The target was a DUF2577 domain-containing protein.

Target sequence: MAGEKLVRLIRQGARCAIPENTLTDLVPGEVTKEEPLTILVENRFQIDSDFLILSPFCREFKDKNGTVIFDKLKQGDKVLLLRVASGQQFYVLDRGEMKK

Starting binder: SLSPEQYRQLIALLRLVAEIFPGPAVRANVDRLEEGLVKRLEGEGLTRRERRDFVRAVEALSARLRALSRSRPAETREWARELAAELREAARQ

Predicted structure:
């Protein structure tokens, strides 16, 4: 399916953007505070904005007419993250939940 | 034809290209393609000239990424090739 292929490419692209030596595993999180951005990772650790890297899906992007193409994260958003070991940082991929 | 969500996904993928392969030439190619995809997402058609220019921009980006990815891991090269294919398909719509 075309939609599934693009989702796969997004996940692969995020991995390609992370430094080669970075240990990465996919972990769930939930936005607990918007300003400053704070995410509860794995229902265990609060991580603040200094340690978060946002994918294009999670950064506000508007066209020239002001139409929102990508919206910023909001409290309660469930997100998927990649752990970046070299800096104790997390890359926020997109809204989504872990599925089995 | 592609859904609005698929266009949004392609726009996000283009923005990832600029993160993976930084530089003014890549940024310029990404900006041009992004503009075309945003128009399509918003329900606007591309003129015949705009479509031709979009296709040329896809091929230019594809060639540039192929060259730049030679020194990158195989996963990155494969990703770039597959993204170029998706952009070509979008250009056909």

All structures and effects on binding here are a prediction model's presumably reasonable guesses, not measurements.

## Candidate 1: W79V

Trp79, on the binder's fourth helix, lay against target Leu9, Gln12, Gly13 and Cys16 and hydrogen-bonded to the Leu9 backbone. Swapping it for valine was predicted to be damaging, so the starting design stayed the baseline. The candidate could not be placed reliably on the target. Valine has neither the broad ring nor its NH donor, and probably left this patch uncovered.

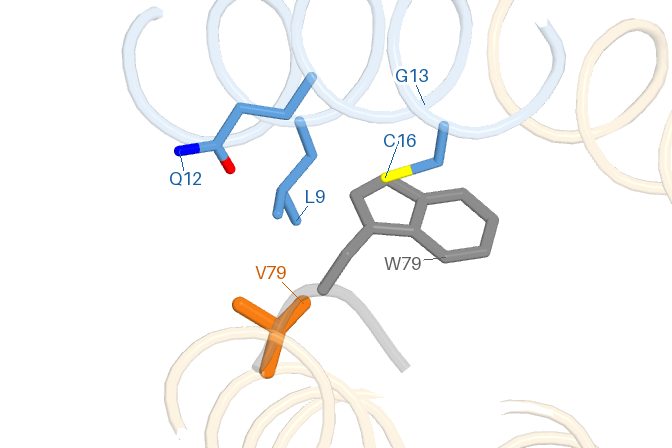
W79V overlaid on the baseline pose, with the old side chain gray, the new one orange, and target Leu9, Gln12, Gly13 and Cys16 blue. These views use one predicted model apiece and draw its polar contacts as dashes; the discussion ignores those that don't recur across predictions.

## Candidate 2: R15I/T76M

Binder Arg15, on helix 1, rested on target Pro56 and Phe61 near the like-charged Arg59, while binder Thr76 only grazed target Cys16. Together the swaps were predicted to destabilize the complex. No dependable pose emerged. Losing arginine's reach may have outweighed any relief from repulsion, but the methionine could also have been responsible.

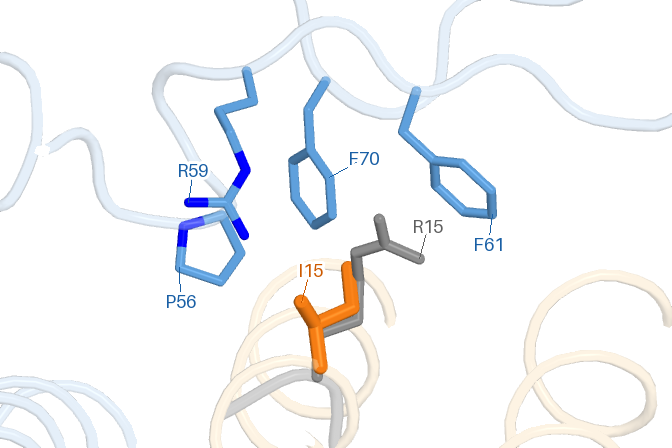
R15I overlaid on the baseline pose, beside target Pro56, Arg59, Phe61 and Phe70.

## Candidate 3: A12T

The methyl group of Ala12, on binder helix 1, touched target Phe57. Threonine here was predicted to be damaging. Its contacts remained uncertain, but a branched, partly polar side chain plausibly fitted poorly so close to an aromatic ring.

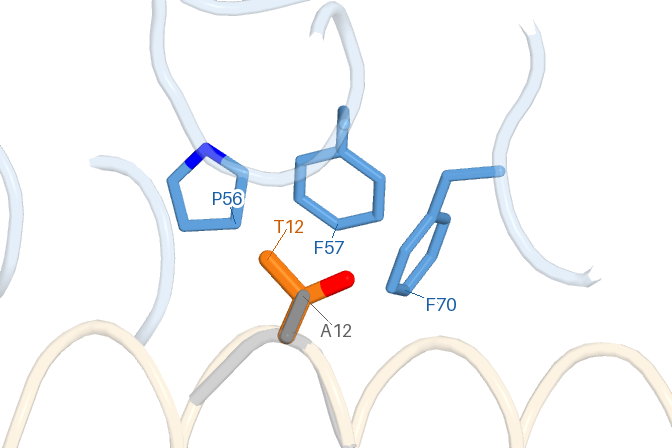
A12T superimposed on the baseline pose, with target Pro56, Phe57 and Phe70.

## Candidate 4: L10P/L13F

Both leucines sat on binder helix 1, Leu10 against target Leu6 and Leu13 against target Leu9 and Ile10. The prediction for this pair was a destabilized complex, and no clear binding arrangement was found. Proline tends to break helices and phenylalanine may have crowded its neighbors, though the two effects could not be separated.

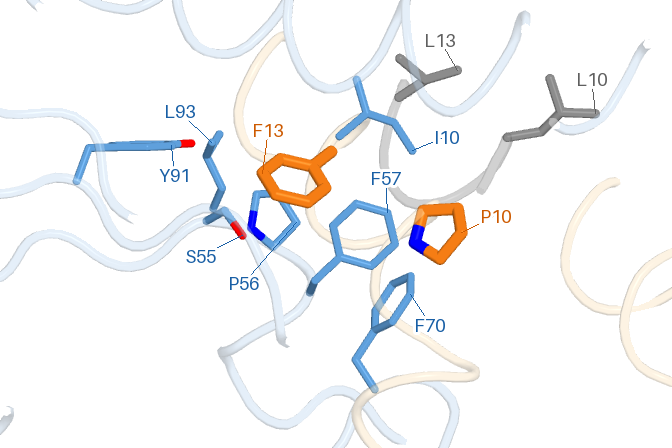
L10P/L13F laid onto the baseline pose, with target residues including Ile10, Pro56, Phe57 and Tyr91.

## Candidate 5: E34I/E42K

On binder helix 2, Glu34 scarcely reached target Phe61, and Glu42 sat near another negative charge, target Asp63. Replacing both was predicted to stabilize the complex, and this candidate became the baseline.

Ile34 now lay against the Phe61 ring, and Lys42 formed a salt bridge with Asp63. Binder Arg15 also gained a hydrogen bond to the target Pro56 backbone, and binder Val38 met target Asp63. Covering an aromatic ring and turning repulsion into attraction both made chemical sense, but neither swap was tested alone.

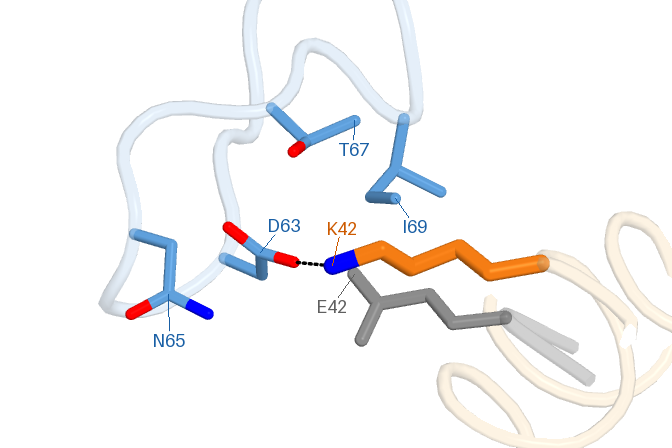
E42K with target Asp63, Asn65, Thr67 and Ile69.

## Candidate 6: E35Q/K42T

These swaps changed two salt-bridging residues on binder helix 2: Glu35, paired with target Lys64, and Lys42, paired with target Asp63. The combination was predicted to be severely damaging. It yielded no trustworthy pose. Neutral side chains cannot keep either bridge, which suggested that charge pairing with this target loop mattered, without showing which pair mattered more.

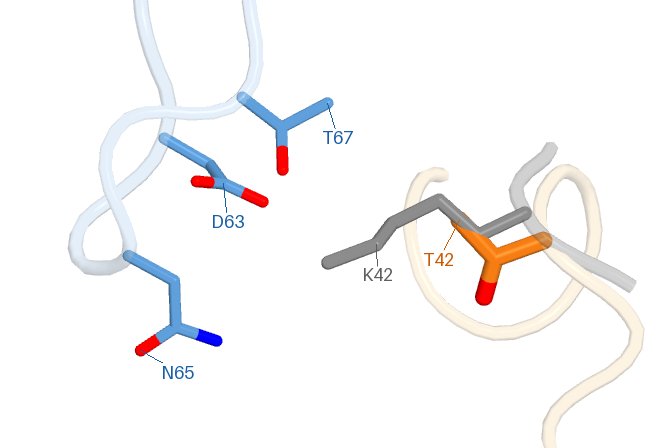
K42T overlaid on the baseline pose, near target Asp63, Asn65 and Thr67.

## Candidate 7: L16M

Leu16, on binder helix 1, contacted target Gly13 and Pro56. Methionine in its place was predicted to be highly advantageous and was carried forward with E34I/E42K.

Met16 kept the same two partners. Elsewhere, binder Ile20 lost contact with target Gly13, while binder Trp79 picked up a contact with target Cys16 also seen in the starting model. These small shifts did not explain so large a gain. Perhaps the flexible, unbranched chain fitted better over glycine, which leaves a shallow hollow on a helix surface.

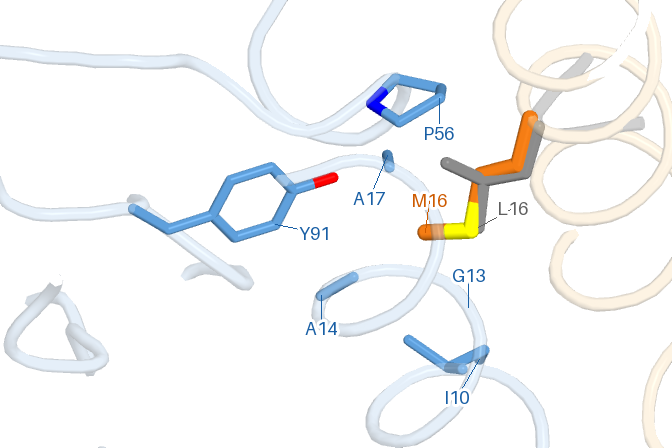
L16M among target Ile10, Gly13, Ala14, Ala17, Pro56 and Tyr91.

## Candidate 8: I34V/K42S

In the baseline, binder Ile34 touched target Phe61 and binder Lys42 paired with target Asp63. Shortening both was predicted to destabilize the complex. Val34 still reached the ring, but Ser42 made no lasting contact; binder Thr76 also settled against target Cys16. The missing salt bridge seemed the likelier cause, although the smaller valine may have contributed.

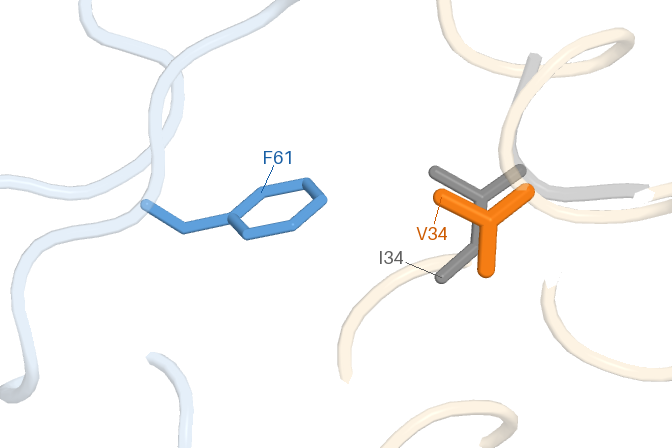
I34V next to target Phe61.

## Candidate 9: L10I/M16L

Binder Leu10 leaned on target Leu6, and binder Met16 on target Gly13 and Pro56. This pair of swaps was predicted to destabilize the complex strongly. Both new residues kept those partners, but binder Trp79 lost its contact with target Cys16. Since methionine alone had brought a large predicted gain, reverting it probably explained much of the loss, leaving the effect of L10I unknown.

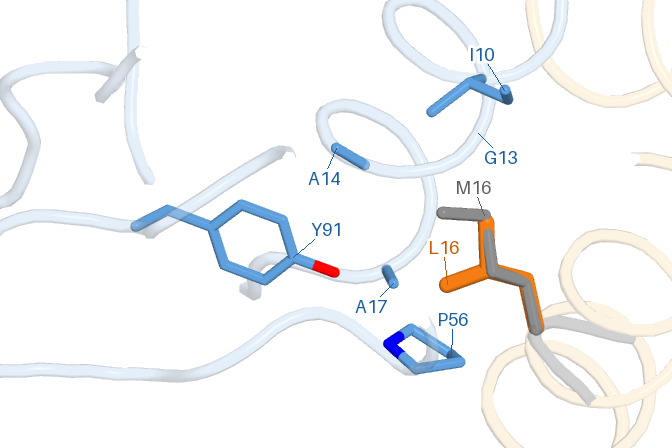
M16L among target Ile10, Gly13, Ala14, Ala17, Pro56 and Tyr91.

## Candidate 10: R8I

Arg8, early in binder helix 1, lay against target Phe70. Isoleucine there was predicted to be very damaging.

Ile8 actually touched both target Phe57 and Phe70, and binder Arg15 also reached Phe70. However, binder Leu41 left target Ile69, and binder Glu82 lost its salt bridge to the target's own Arg8. A repulsion between binder Glu5 and target Asp94 disappeared too. The extra local packing may have shifted the binder at the expense of distant contacts.

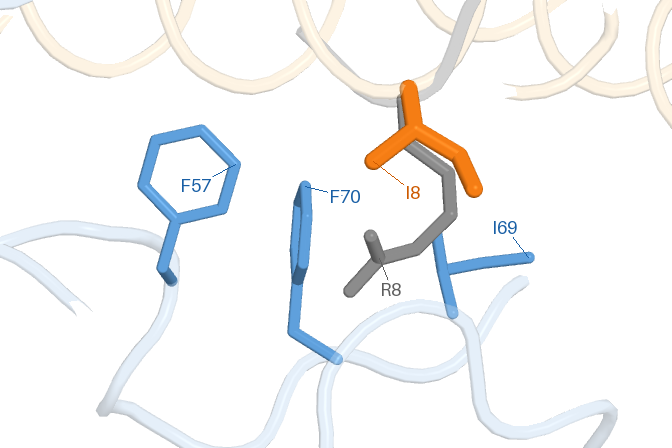
R8I with target Phe57, Ile69 and Phe70.

## Candidate 11: R8V

Valine next replaced the same binder Arg8, the neighbor of target Phe70. A greatly destabilized complex was predicted, with no reliable placement of the binder. Like isoleucine, valine is uncharged and branches close to the backbone, so arginine's length, charge or greater helix preference may have been missed.

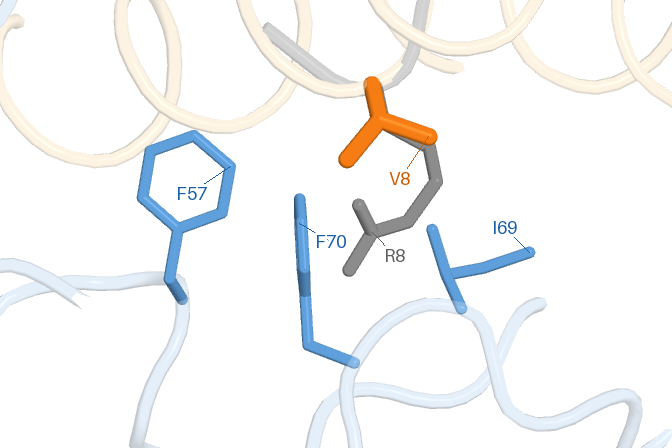
R8V laid onto the baseline pose, with target Phe57, Ile69 and Phe70.

## Candidate 12: E75L

Glu75, on binder helix 4, formed a salt bridge with target Arg15. Leucine was predicted to be tolerated, with essentially no change, and the baseline kept its glutamate. Leu75 rested against target Arg15 and Cys16, so nonpolar contact apparently made up for the lost charge pair.

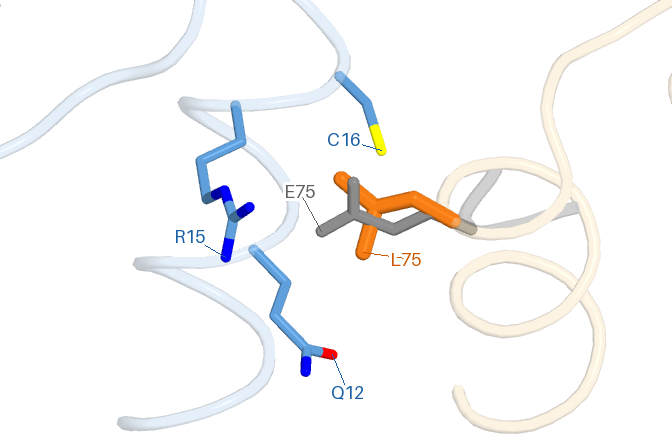
E75L beside target Gln12, Arg15 and Cys16.

## Candidate 13: R8T/W79T

Threonine replaced both binder Arg8, which touched target Phe70, and binder Trp79, which covered the target helix from Leu9 to Cys16. The predicted effect was severely damaging, and the pose was too uncertain to interpret. Each position had already fared poorly with valine, a side chain of similar shape, so both swaps may have contributed.

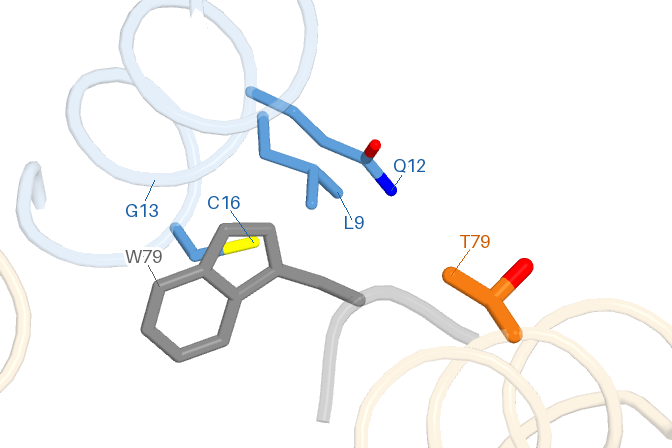
W79T superimposed on the baseline pose, with target Leu9, Gln12, Gly13 and Cys16.

## Candidate 14: A12W

By now, binder Ala12 contacted both target Phe57 and Phe70. Enlarging it to tryptophan was predicted to destabilize the complex greatly.

Trp12 touched target Ile10, Ser55, Pro56 and Phe57 and hydrogen-bonded to Ser55. Binder Arg8 gained a hydrogen bond to the target Ile69 backbone and binder Arg15 reached target Phe70, while binder Gln9 lost target Phe57. These contacts did not account for the result. Taken with A12T, it suggested a site with little room for added bulk.

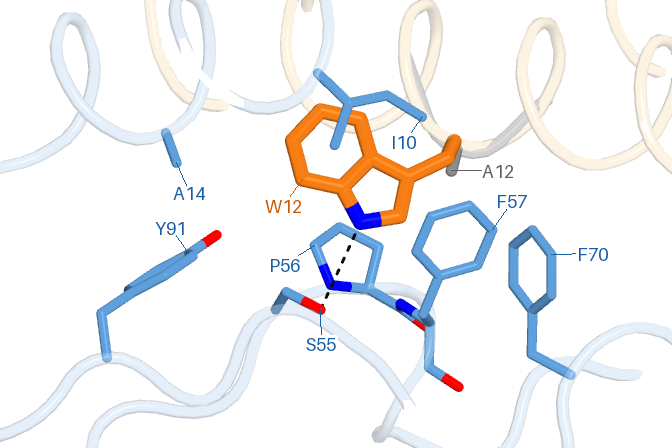
A12W with target residues including Ile10, Ser55, Pro56, Phe57 and Phe70.

## Candidate 15: R8Q

Here binder Arg8, lying on target Phe70, became glutamine. The swap was predicted to be highly damaging and gave no credible pose. Glutamine is polar and suits helices, so branching or hydrophobicity alone could not explain the losses at this position. Every replacement lacked arginine's positive charge and full reach, making those the likelier requirements.

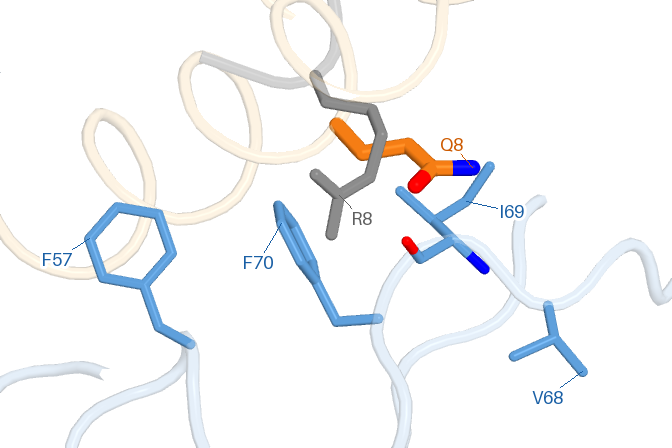
R8Q overlaid on the baseline pose, near target Phe57, Val68, Ile69 and Phe70.

## Candidate 16: E19D/E82R

Binder Glu19, on helix 1, paired with target Arg59. Binder Glu82, on helix 4, paired with target Arg8 and touched target Leu9. Changing both was predicted to be damaging.

Asp19 kept its bridge, whereas Arg82, still touching Leu9, put a positive charge beside target Arg8. Binder Glu86 also lost its bridge to target Lys5, although binder Glu5 was no longer close to target Asp94. The charge reversal was the more plausible cause, but it was not isolated.

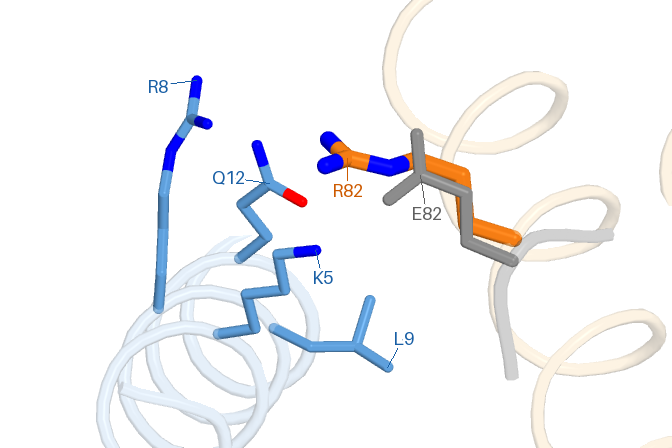
E82R with target Lys5, Arg8, Leu9 and Gln12.

## Candidate 17: A12G/G36A

Binder Ala12 sat against target Phe57 and Phe70, while Gly36, on binder helix 2, had no consistent target contact. The two swaps were predicted to be advantageous and joined the baseline.

Gly12 only brushed target Pro56, Phe57 and Phe70, and Ala36 found no steady partner. Binder Arg8 gained a salt bridge to target Asp94, and binder Ile11 and Arg15 reached target Ile69 and Phe70, respectively, while binder Gln9 lost target Phe57. Removing the methyl may have let helix 1 settle closer, and alanine may have steadied helix 2; either could explain the gain.

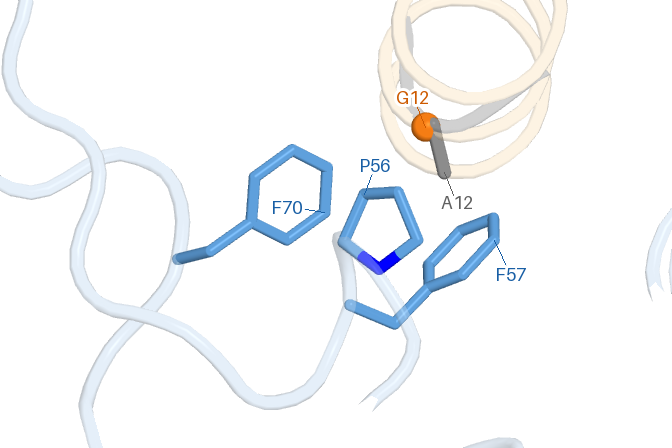
A12G beside target Pro56, Phe57 and Phe70.

## The resulting design and what the predictions favored

Candidate 17 was the best overall. It carried A12G/L16M/E34I/G36A/E42K and was predicted to form a far more stable complex than the starting binder.

Final binder: SLSPEQYRQLIGLLRMVAEIFPGPAVRANVDRLIEALVKRLKGEGLTRRERRDFVRAVEALSARLRALSRSRPAETREWARELAAELREAARQ

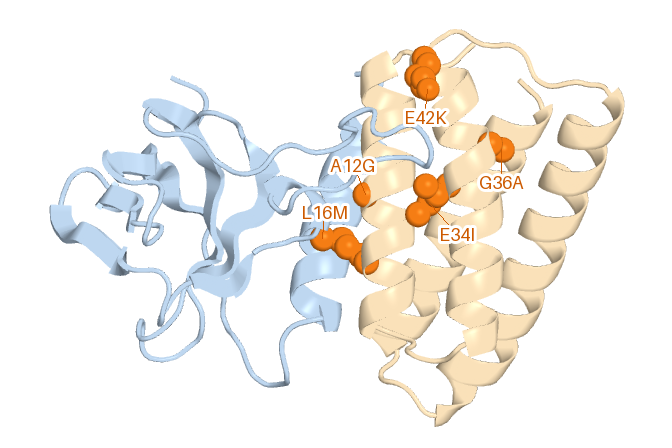
The whole final complex, with the target pale blue, the binder pale orange and the side chains that differ from the start as orange spheres.

On binder helix 1, the predictions favored arginine at 8, beside target Phe70 and Asp94, and a very small residue at 12. Methionine at 16 was the clearest single gain, and in the final model it nestled among target Ile10, Gly13, Ala14, Pro56, Phe57 and Tyr91. On helix 4, they favored the large ring of Trp79 against the target helix, while position 75 accepted either glutamate or leucine.

Evidence from paired swaps was less direct. It supported keeping binder Leu10, Leu13 and Arg15, and a hydrophobic residue at 34 against target Phe61. It also favored complementary charges: binder Lys42 opposite target Asp63, and binder Glu35 and Glu82 opposite target Lys64 and Arg8.

The predictions argued against shorter, neutral residues at binder position 8, bulk at 12 and small side chains at 79, and more tentatively against proline within helix 1 or a positive charge at 82. Extra contacts at one site did not by themselves mean better predicted binding.